Replacing side chains in a nanobody against a RelE/ParE family toxin

The target is a bacterial RelE/ParE family toxin from a type II toxin-antitoxin system. The site covers an N-terminal strand, the helices that follow it and part of a neighbouring hairpin.

Target sequence: MSEDSNYQIVFSPQARKAFQKLPKKVQQRLDAKIILLAENPRPPGVVALQGYLGLLRLRVGNYRVIYQVEDDRLLVIVIKVAHRRDVYRRKN

Starting nanobody: QVQLVESGGGLVQPGRSLRLSCAASGYEYDFPTMAWYRQAPGKQRELVASISISGLTKYADSVKGRFTISRDNGKNTVYLQMNSLKPEDTAVYYCNVYSKRYWGQGTQVTVSS

Modelled complex:
């Protein structure tokens, strides 16, 4: 694993809490895809989230992972994890 | 900036057990992968075990069946239960959050008769 391709991945507190509420099998599927962002933070099929500068979206089945990449720090921050029907909803 | 504080090392006889702990702090972020490495004098630092936020684990072959990694979700704390310790397990043990930039002082484990 080269130093230039190993991004540090972290979860925001909100993303961690949402992640931990998901069924265990879903957590494992998401975890497997999220860890790949350490090697390539912009894999094929990732899209910029419209209206939110600097946010990217990774699709995993019916789930969406919203994250930010800070290349100068080699950092990937997972901001939101949700089912596709909930990813854009305002809670209040 | 991340701070890593390892603890739980010591001098033990072969066949005994130790439990290491490490707390990661500095951010309000949770780390998806936490790991233990070890380094003996004159040798390269090597991965011992890793655990993902979902609980998926990986072990070096030399420690499988003897060591167990675990973590407290929400506390950024990782543990290493080391059973059936052997002299070749002697090393400074470092925890890591899958980053080449952040290391603590480590904790010394010495296994000797």
């Amino acid at each position: 694993m080269s130093e230039d391709s190993n991004y540090q991945i972290v979860f925001s507190p909100q993303a961690r809490k949402a992640f931990q509420k998901l069924p265990k099998k879903v957590q494992q599927r998401l975890d497997a895809k999220i860890i790949l962002l350490a090697e390539n933070p912009r894999p094929p099929g990732v899209v910029a989230l419209q209206g939110y500068l600097g946010l990217l979206r990774l699709r995993v089945g019916n789930y969406r992972v919203i994250y930010q990449v800070e290349d100068d720090r080699l950092l990937v921050i997972v901001i939101k994890v949700a089912h596709r029907r909930d990813v854009y909803r305002r809670k209040n | 900036q991340v701070q890593l504080v390892e603890s739980g090392g010591g001098l033990v006889q072969p066949g005994r057990s130790l439990r290491l702990s490490c707390a990661a702090s500095g951010y309000e972020y949770d780390f998806p992968t936490m790991a233990w490495y070890r380094q003996a004098p004159g040798k390269q630092r090597e991965l011992v075990a890793s655990i993902s936020i979902s609980g998926l684990t990986k072990y070096a072959d030399s420690v499988k069946g003897r060591f167990t990694i675990s973590r407290d979700n929400g506390k950024n704390t990782v543990y290493l239960q080391m059973n059936s310790l052997k002299p070749e397990d002697t090393a400074v043990y470092y925890c890591n959050v899958y980053s080449k930039r952040y290391w603590g002082q480590g904790t010394q484990v010495t296994v000797s008769s």

Numbering is sequential along each chain, not an antibody scheme. All structures and binding outcomes here are computed, and none has been measured. Each variant is built on and compared with the reference, the best design so far, and every replacement is in the nanobody.

1. The first variant changes tyrosine 29 to valine and lysine 100 to isoleucine. Tyr29, in CDR1, lies against target Val10, Phe11, Ser12 and Ile77, while Lys100, in CDR3, hydrogen-bonds to the backbone of target Met1. Predicted binding is weaker than the reference's. No reliable pose emerges, and the two effects cannot be separated.

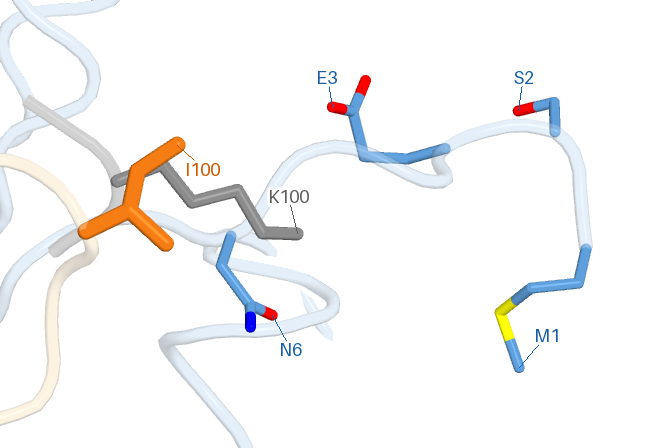
Lysine 100 to isoleucine near target Met1, Glu3 and Asn6, with the old side chain gray, the new one orange and target residues blue. The close-ups each come from a single predicted structure, whose polar contacts are dashed; the text goes by what most predictions agree on, which may be fewer bonds.

2. Isoleucine 53 to leucine alters a CDR2 residue resting on target Phe11, Arg16 and Phe19. The variant is modelled as an improved binder and becomes the reference. Leu53 touches the same three residues, so the contacts don't explain the gain, though branching farther from the backbone may fit better.

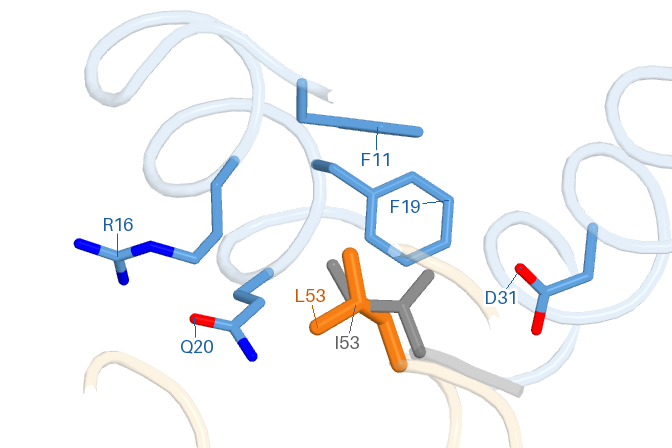
Isoleucine 53 to leucine beside target Phe11, Arg16 and Phe19.

3. Next come serine 54 to threonine and arginine 101 to threonine. Ser54 nestles against target Phe19, Gln27 and Gln28 and hydrogen-bonds with Lys24 and Asp31; Arg101 touches target Leu74 and bonds to its backbone. Predicted binding weakens sharply. The pose is uncertain, but threonine's extra methyl could crowd position 54.

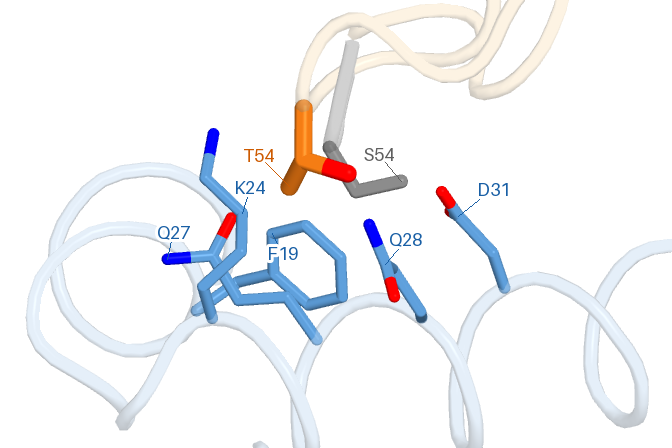
Serine 54 to threonine, laid onto the earlier pose, near target Phe19, Lys24 and Asp31.

4. Tyrosine 27 to lysine replaces a ring touching target Leu75, and serine 54 to glutamine lengthens the residue bonded to target Asp31. Much of the predicted affinity is lost. No dependable complex results; glutamine may be too long, though the lysine could also contribute.

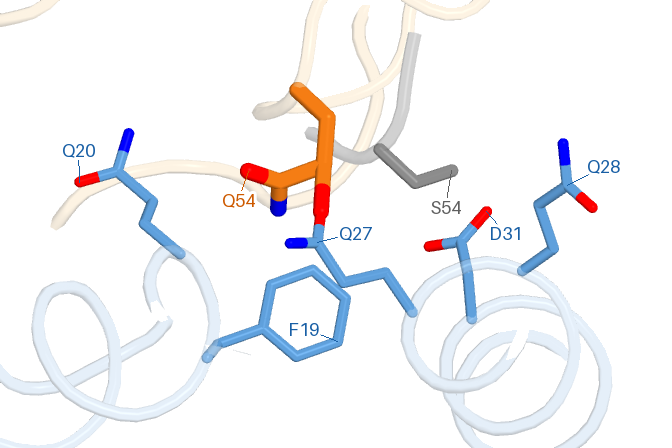
Serine 54 to glutamine near target Phe19, Gln27 and Asp31.

5. This variant pairs phenylalanine 31 to asparagine with arginine 101 to lysine. Phe31 covers target Gln8 and Val10, and Arg101 meets target Leu74. Its computed binding is far weaker than the reference's. Without a trustworthy pose, I can only suspect that a small amide covers the strand poorly.

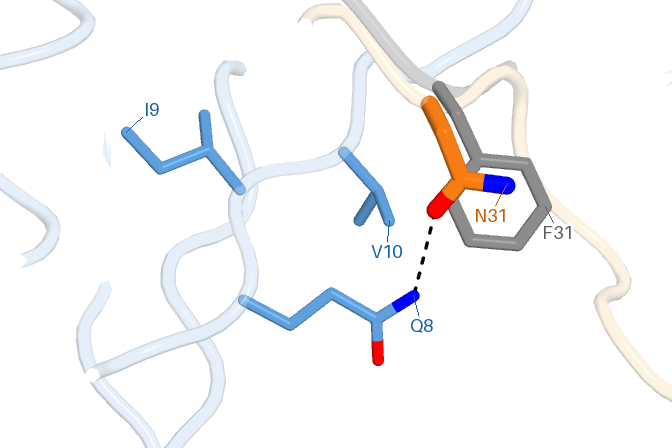
Phenylalanine 31 to asparagine beside target Gln8, Ile9 and Val10.

6. Aspartate 30 to tyrosine comes with arginine 101 to serine. Asp30 forms a salt bridge with target Arg16 and a backbone hydrogen bond with target Phe11, while Arg101 contacts target Leu74. The model rates the variant about equal to the reference, which stays. Tyr30 keeps the backbone bond and leans on target Pro13 and Arg16, while Ser101 makes no lasting contact. Ring packing may compensate for the salt bridge.

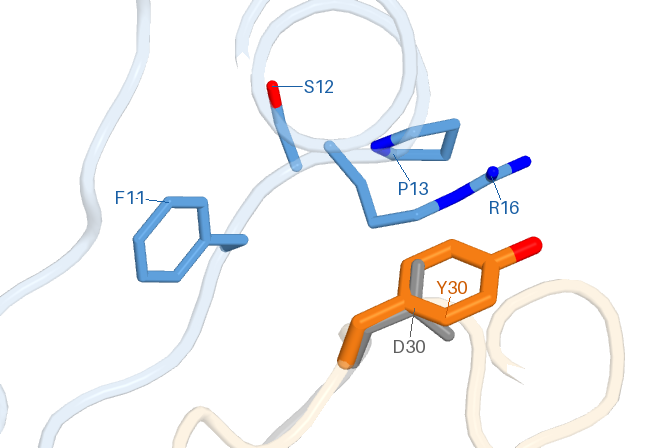
Aspartate 30 to tyrosine beside target Phe11, Pro13 and Arg16.

7. In CDR3, tyrosine 98 to isoleucine replaces a ring on target Ile35 and Ala38, and serine 99 to leucine enlarges a residue grazing target Asn6 and Gln8. Modelled binding weakens. Leu99 meets target Gln8, but Ile98 has no stable partner, and the nanobody's Ser54, Lys100 and Arg101 each lose a contact, suggesting a shifted fit.

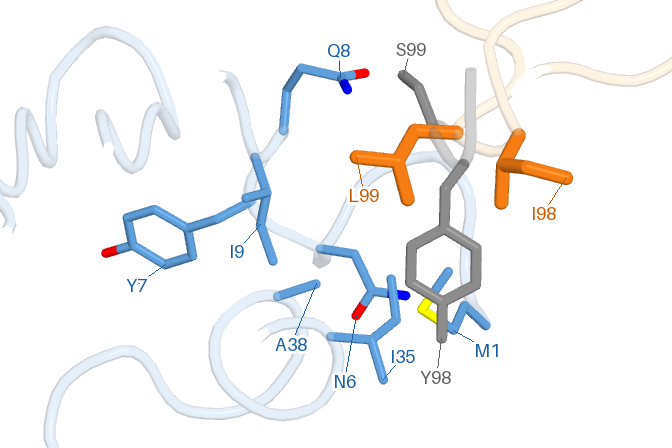
Tyrosine 98 to isoleucine and serine 99 to leucine near target Gln8, Ile35 and Ala38.

8. Tyrosine 27 to valine and tyrosine 98 to valine remove the rings touching target Leu75 and target Ile35 and Ala38, respectively. Predicted affinity falls steeply, leaving no credible pose. Valine, like isoleucine, branches next to the backbone and may suit position 98 poorly, although neither is tested alone.

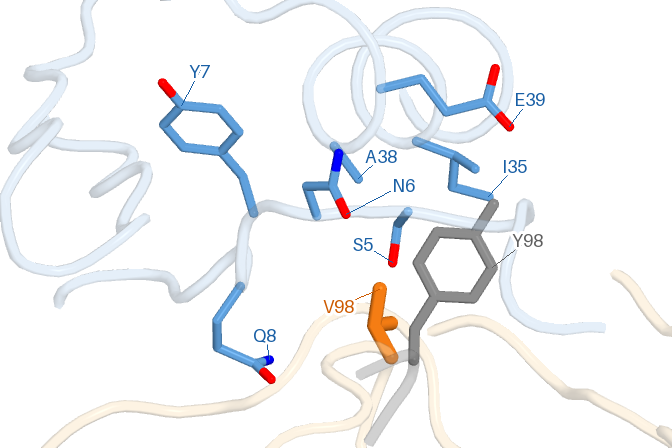
Tyrosine 98 to valine near target Gln8, Ile35 and Ala38.

9. Phenylalanine 31 to leucine is a single replacement over target Gln8 and Val10. Binding is predicted to be far weaker than the reference's. The pose is unresolved, but considering asparagine too, the flat aromatic ring seems to matter beyond hydrophobicity alone.

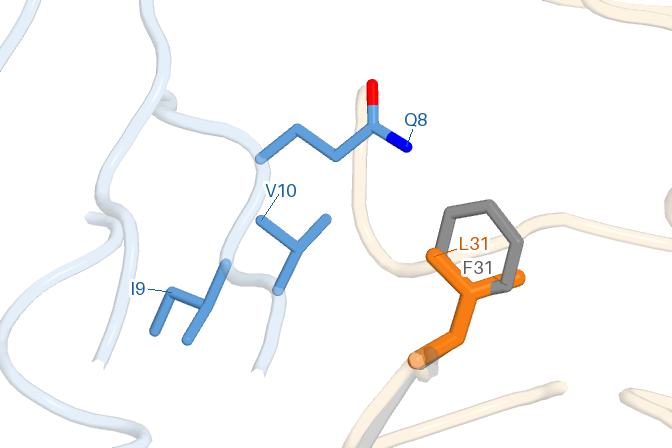
Phenylalanine 31 to leucine beside target Gln8, Ile9 and Val10.

10. Serine 54 to tyrosine, alone, puts a ring where serine meets target Phe19, Gln27, Gln28 and Asp31. The variant is computed to be a severely compromised binder. No convincing pose appears, plausibly because this niche only has room for a small side chain.

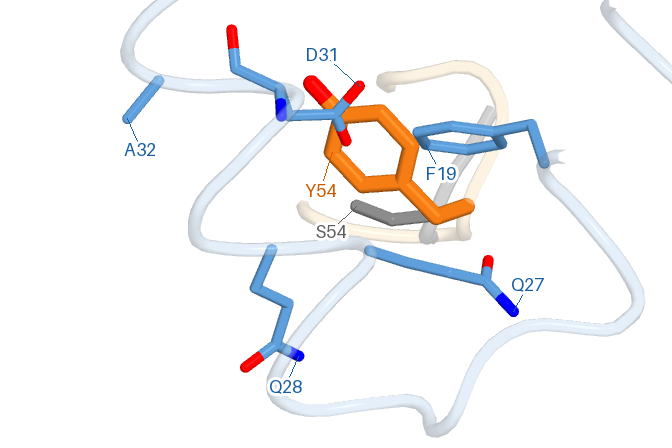
Serine 54 to tyrosine, laid onto the earlier pose, near target Phe19, Gln27 and Asp31.

11. Tyrosine 29 to phenylalanine removes just the hydroxyl from the ring on target Val10, Phe11, Ser12 and Ile77. Predicted binding drops sharply, with no reliable pose. The hydroxyl has no identified hydrogen bond to the target, so the contacts leave this unexplained.

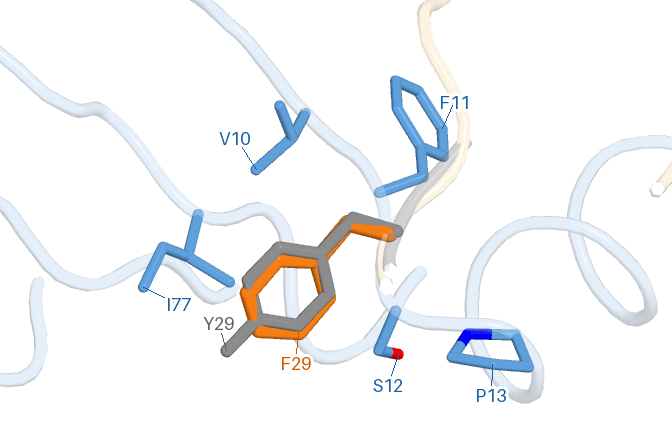
Tyrosine 29 to phenylalanine near target Val10, Ser12 and Ile77.

12. Proline 32 to leucine is combined with serine 52 to leucine. Pro32 sits on target Ile9 and Phe11, and Ser52 hydrogen-bonds to target Asp31. Predicted affinity rises greatly, making this the reference. Leu32 keeps proline's contacts, reaches target Ile34 and Ile35, and gains a backbone hydrogen bond with target Ile9, while Leu52 lies against target Asp31 and Ile35. Burying more hydrophobic surface and supplying the backbone NH that proline lacks probably both help, but the credit belongs to the pair.

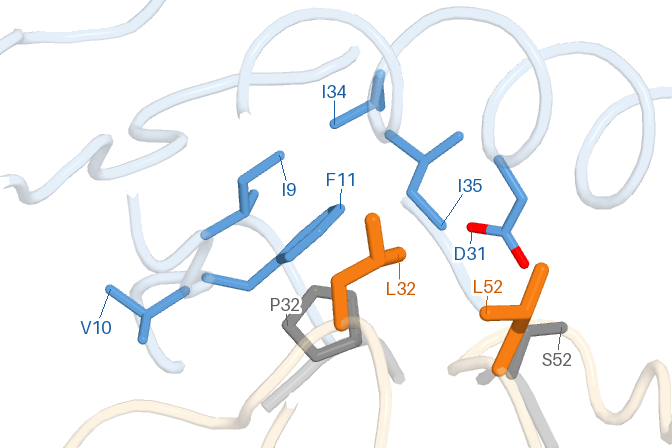
Proline 32 to leucine and serine 52 to leucine near target Ile9, Asp31, Ile34 and Ile35.

13. Serine 99 to asparagine changes a residue that just brushes target Gln8. Computed binding is on par with the reference, which is kept. Asn99 is equally peripheral, which likely explains the indifference.

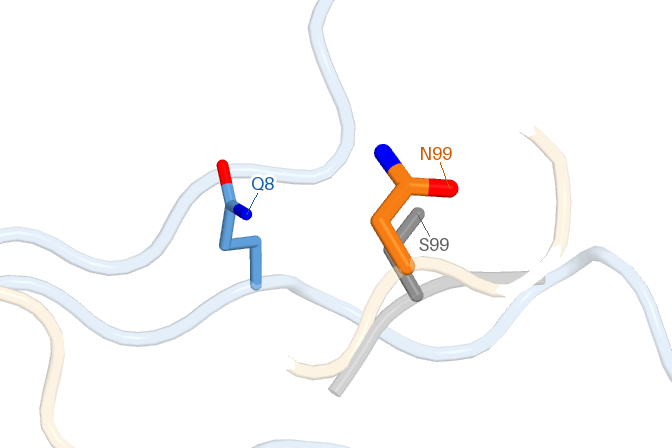
Serine 99 to asparagine beside target Gln8.

14. Aspartate 30 to leucine removes the charge paired with target Arg16, and serine 54 to asparagine replaces the hydroxyl by target Asp31. The variant is modelled as a much poorer binder, without a dependable pose. Since tyrosine is tolerated at 30, position 54 is the likelier cause.

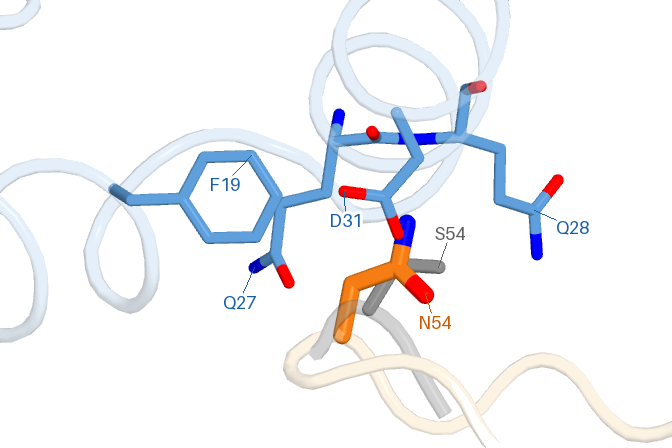
Serine 54 to asparagine, laid onto the earlier pose, near target Phe19, Gln27 and Asp31.

15. Serine 50 to threonine alters a residue with no consistent target contact, alongside serine 54 to proline at the bonds to target Lys24 and Asp31. Predicted binding weakens greatly, and the pose is uncertain. Proline has neither a hydroxyl nor a backbone NH, so it probably disrupts that network.

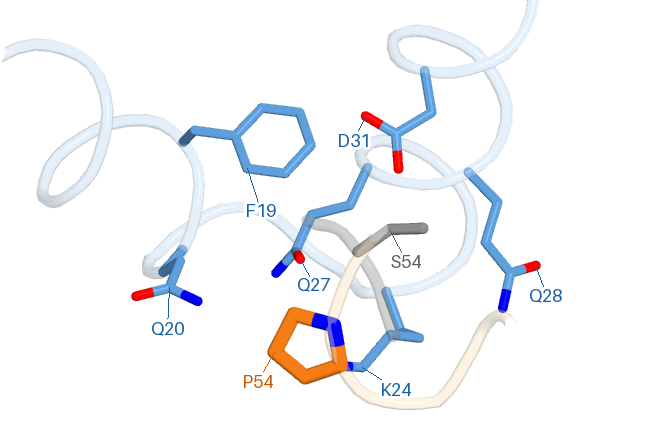
Serine 54 to proline, laid onto the earlier pose, near target Phe19, Lys24 and Asp31.

16. Lysine 100 to asparagine replaces a residue now forming a salt bridge with target Asp4. Predicted affinity is essentially unchanged, and the reference stands. Asn100 only skims target Asp4, suggesting that the bridge contributes little.

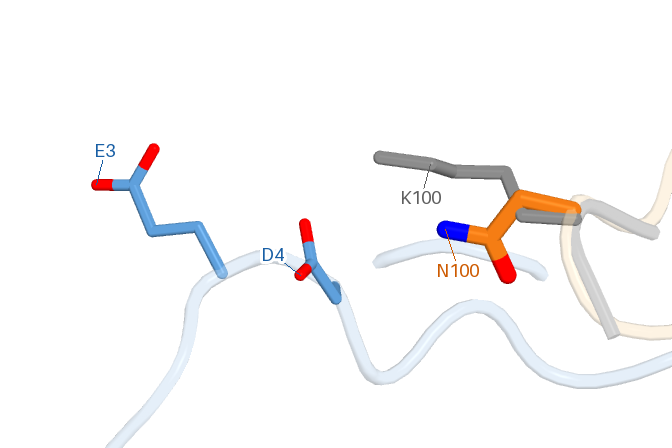
Lysine 100 to asparagine near target Glu3 and Asp4.

17. Leucine 56 to asparagine, at a contact with target Gln28, accompanies lysine 100 to arginine, at the bridge to target Asp4. Modelled binding roughly matches the reference, which remains. Asn56 has no persistent contact and Arg100 rests on target Glu3, so both positions look permissive.

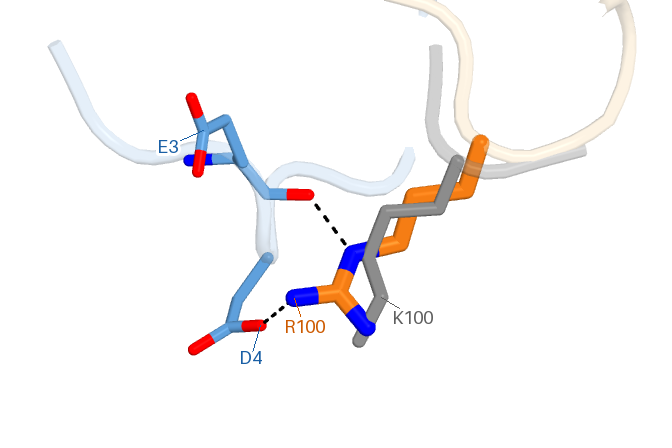
Lysine 100 to arginine near target Glu3 and Asp4.

18. Tyrosine 29 to alanine trims the ring spanning target Val10 to Ser12 and Ile77, while leucine 53 to tyrosine adds bulk against target Phe11, Arg16 and Phe19. The variant is predicted to bind about equally well and is not adopted. Ala29 retains only target Val10; Tyr53 keeps leucine's partners and adds a backbone hydrogen bond to target Asp31. Tyr53, or the leucines now at 32 and 52, may offset the missing ring.

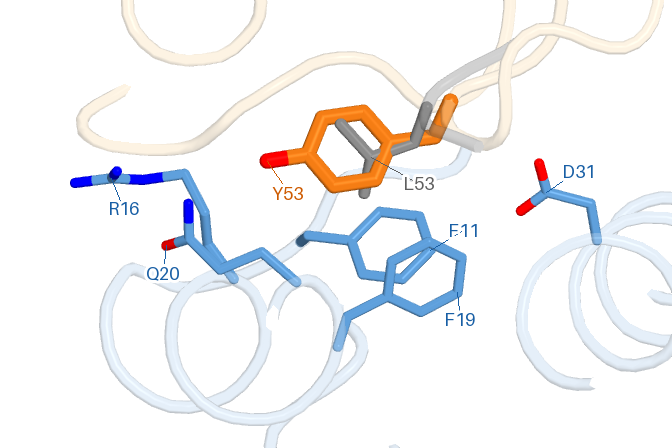
Leucine 53 to tyrosine near target Phe11, Arg16, Phe19 and Asp31.

19. Leucine 56 to serine and tyrosine 98 to glycine shrink residues touching target Gln28 and Ala38, respectively. Predicted binding improves, and both are kept. Ser56 grazes target Gln28 and Asp31, and Gly98 grazes target Ser5 and Gln8. Such light contacts don't explain the gain, though glycine might let CDR3 settle where branched residues could not.

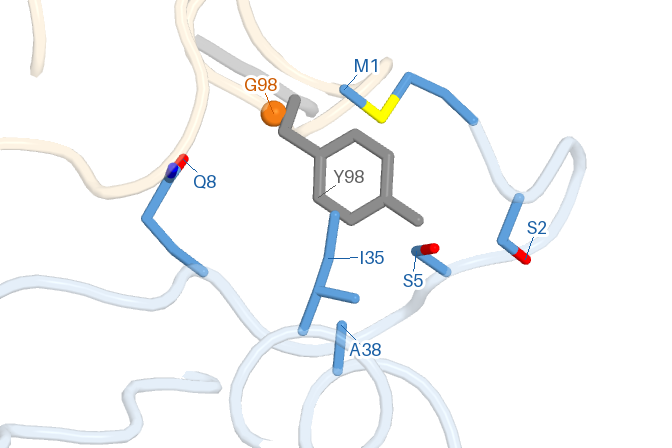
Tyrosine 98 to glycine near target Ser5, Gln8 and Ala38.

The best design is variant 19, carrying Leu32, Leu52, Leu53, Ser56 and Gly98. Its modelled interface is confident, and its predicted binding is far better than the start's.

Final nanobody: QVQLVESGGGLVQPGRSLRLSCAASGYEYDFLTMAWYRQAPGKQRELVASILLSGSTKYADSVKGRFTISRDNGKNTVYLQMNSLKPEDTAVYYCNVGSKRYWGQGTQVTVSS

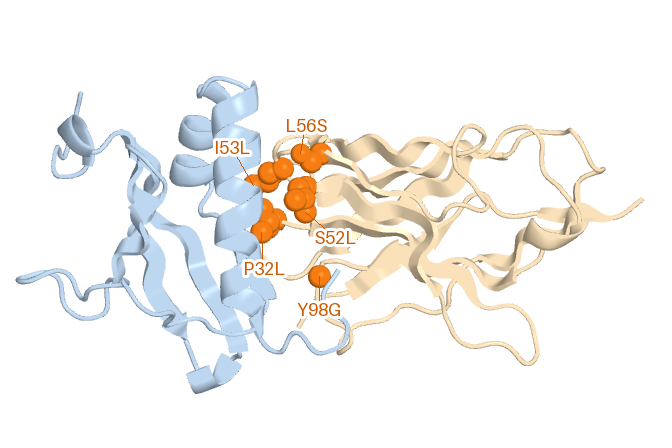
The final complex, with the target pale blue, the nanobody pale orange and side chains differing from the start as orange spheres.

The predictions favor a nanobody whose CDR1 forms backbone hydrogen bonds with target Ile9 and Phe11, with Phe31 covering target Gln8 and Val10. They favor leucines at 32 and 52 together, toward the target helix bearing Asp31 and Ile35, and leucine at 53 against target Phe11 and Phe19. Position 54 appears to need serine's small size and hydrogen bonding to target Asp31: every variant replacing it fares far worse, although only tyrosine is tested alone.

Tyrosine is the safest choice at 29, though alanine is tolerated alongside Tyr53. Ser56 and Gly98 are favored as a pair, while positions 30 and 99 to 101 accept some changes, and the salt bridges look dispensable. The predictions argue against bulk or proline at 54, losing the ring at 31, phenylalanine at 29 and, less certainly, valine or isoleucine at 98.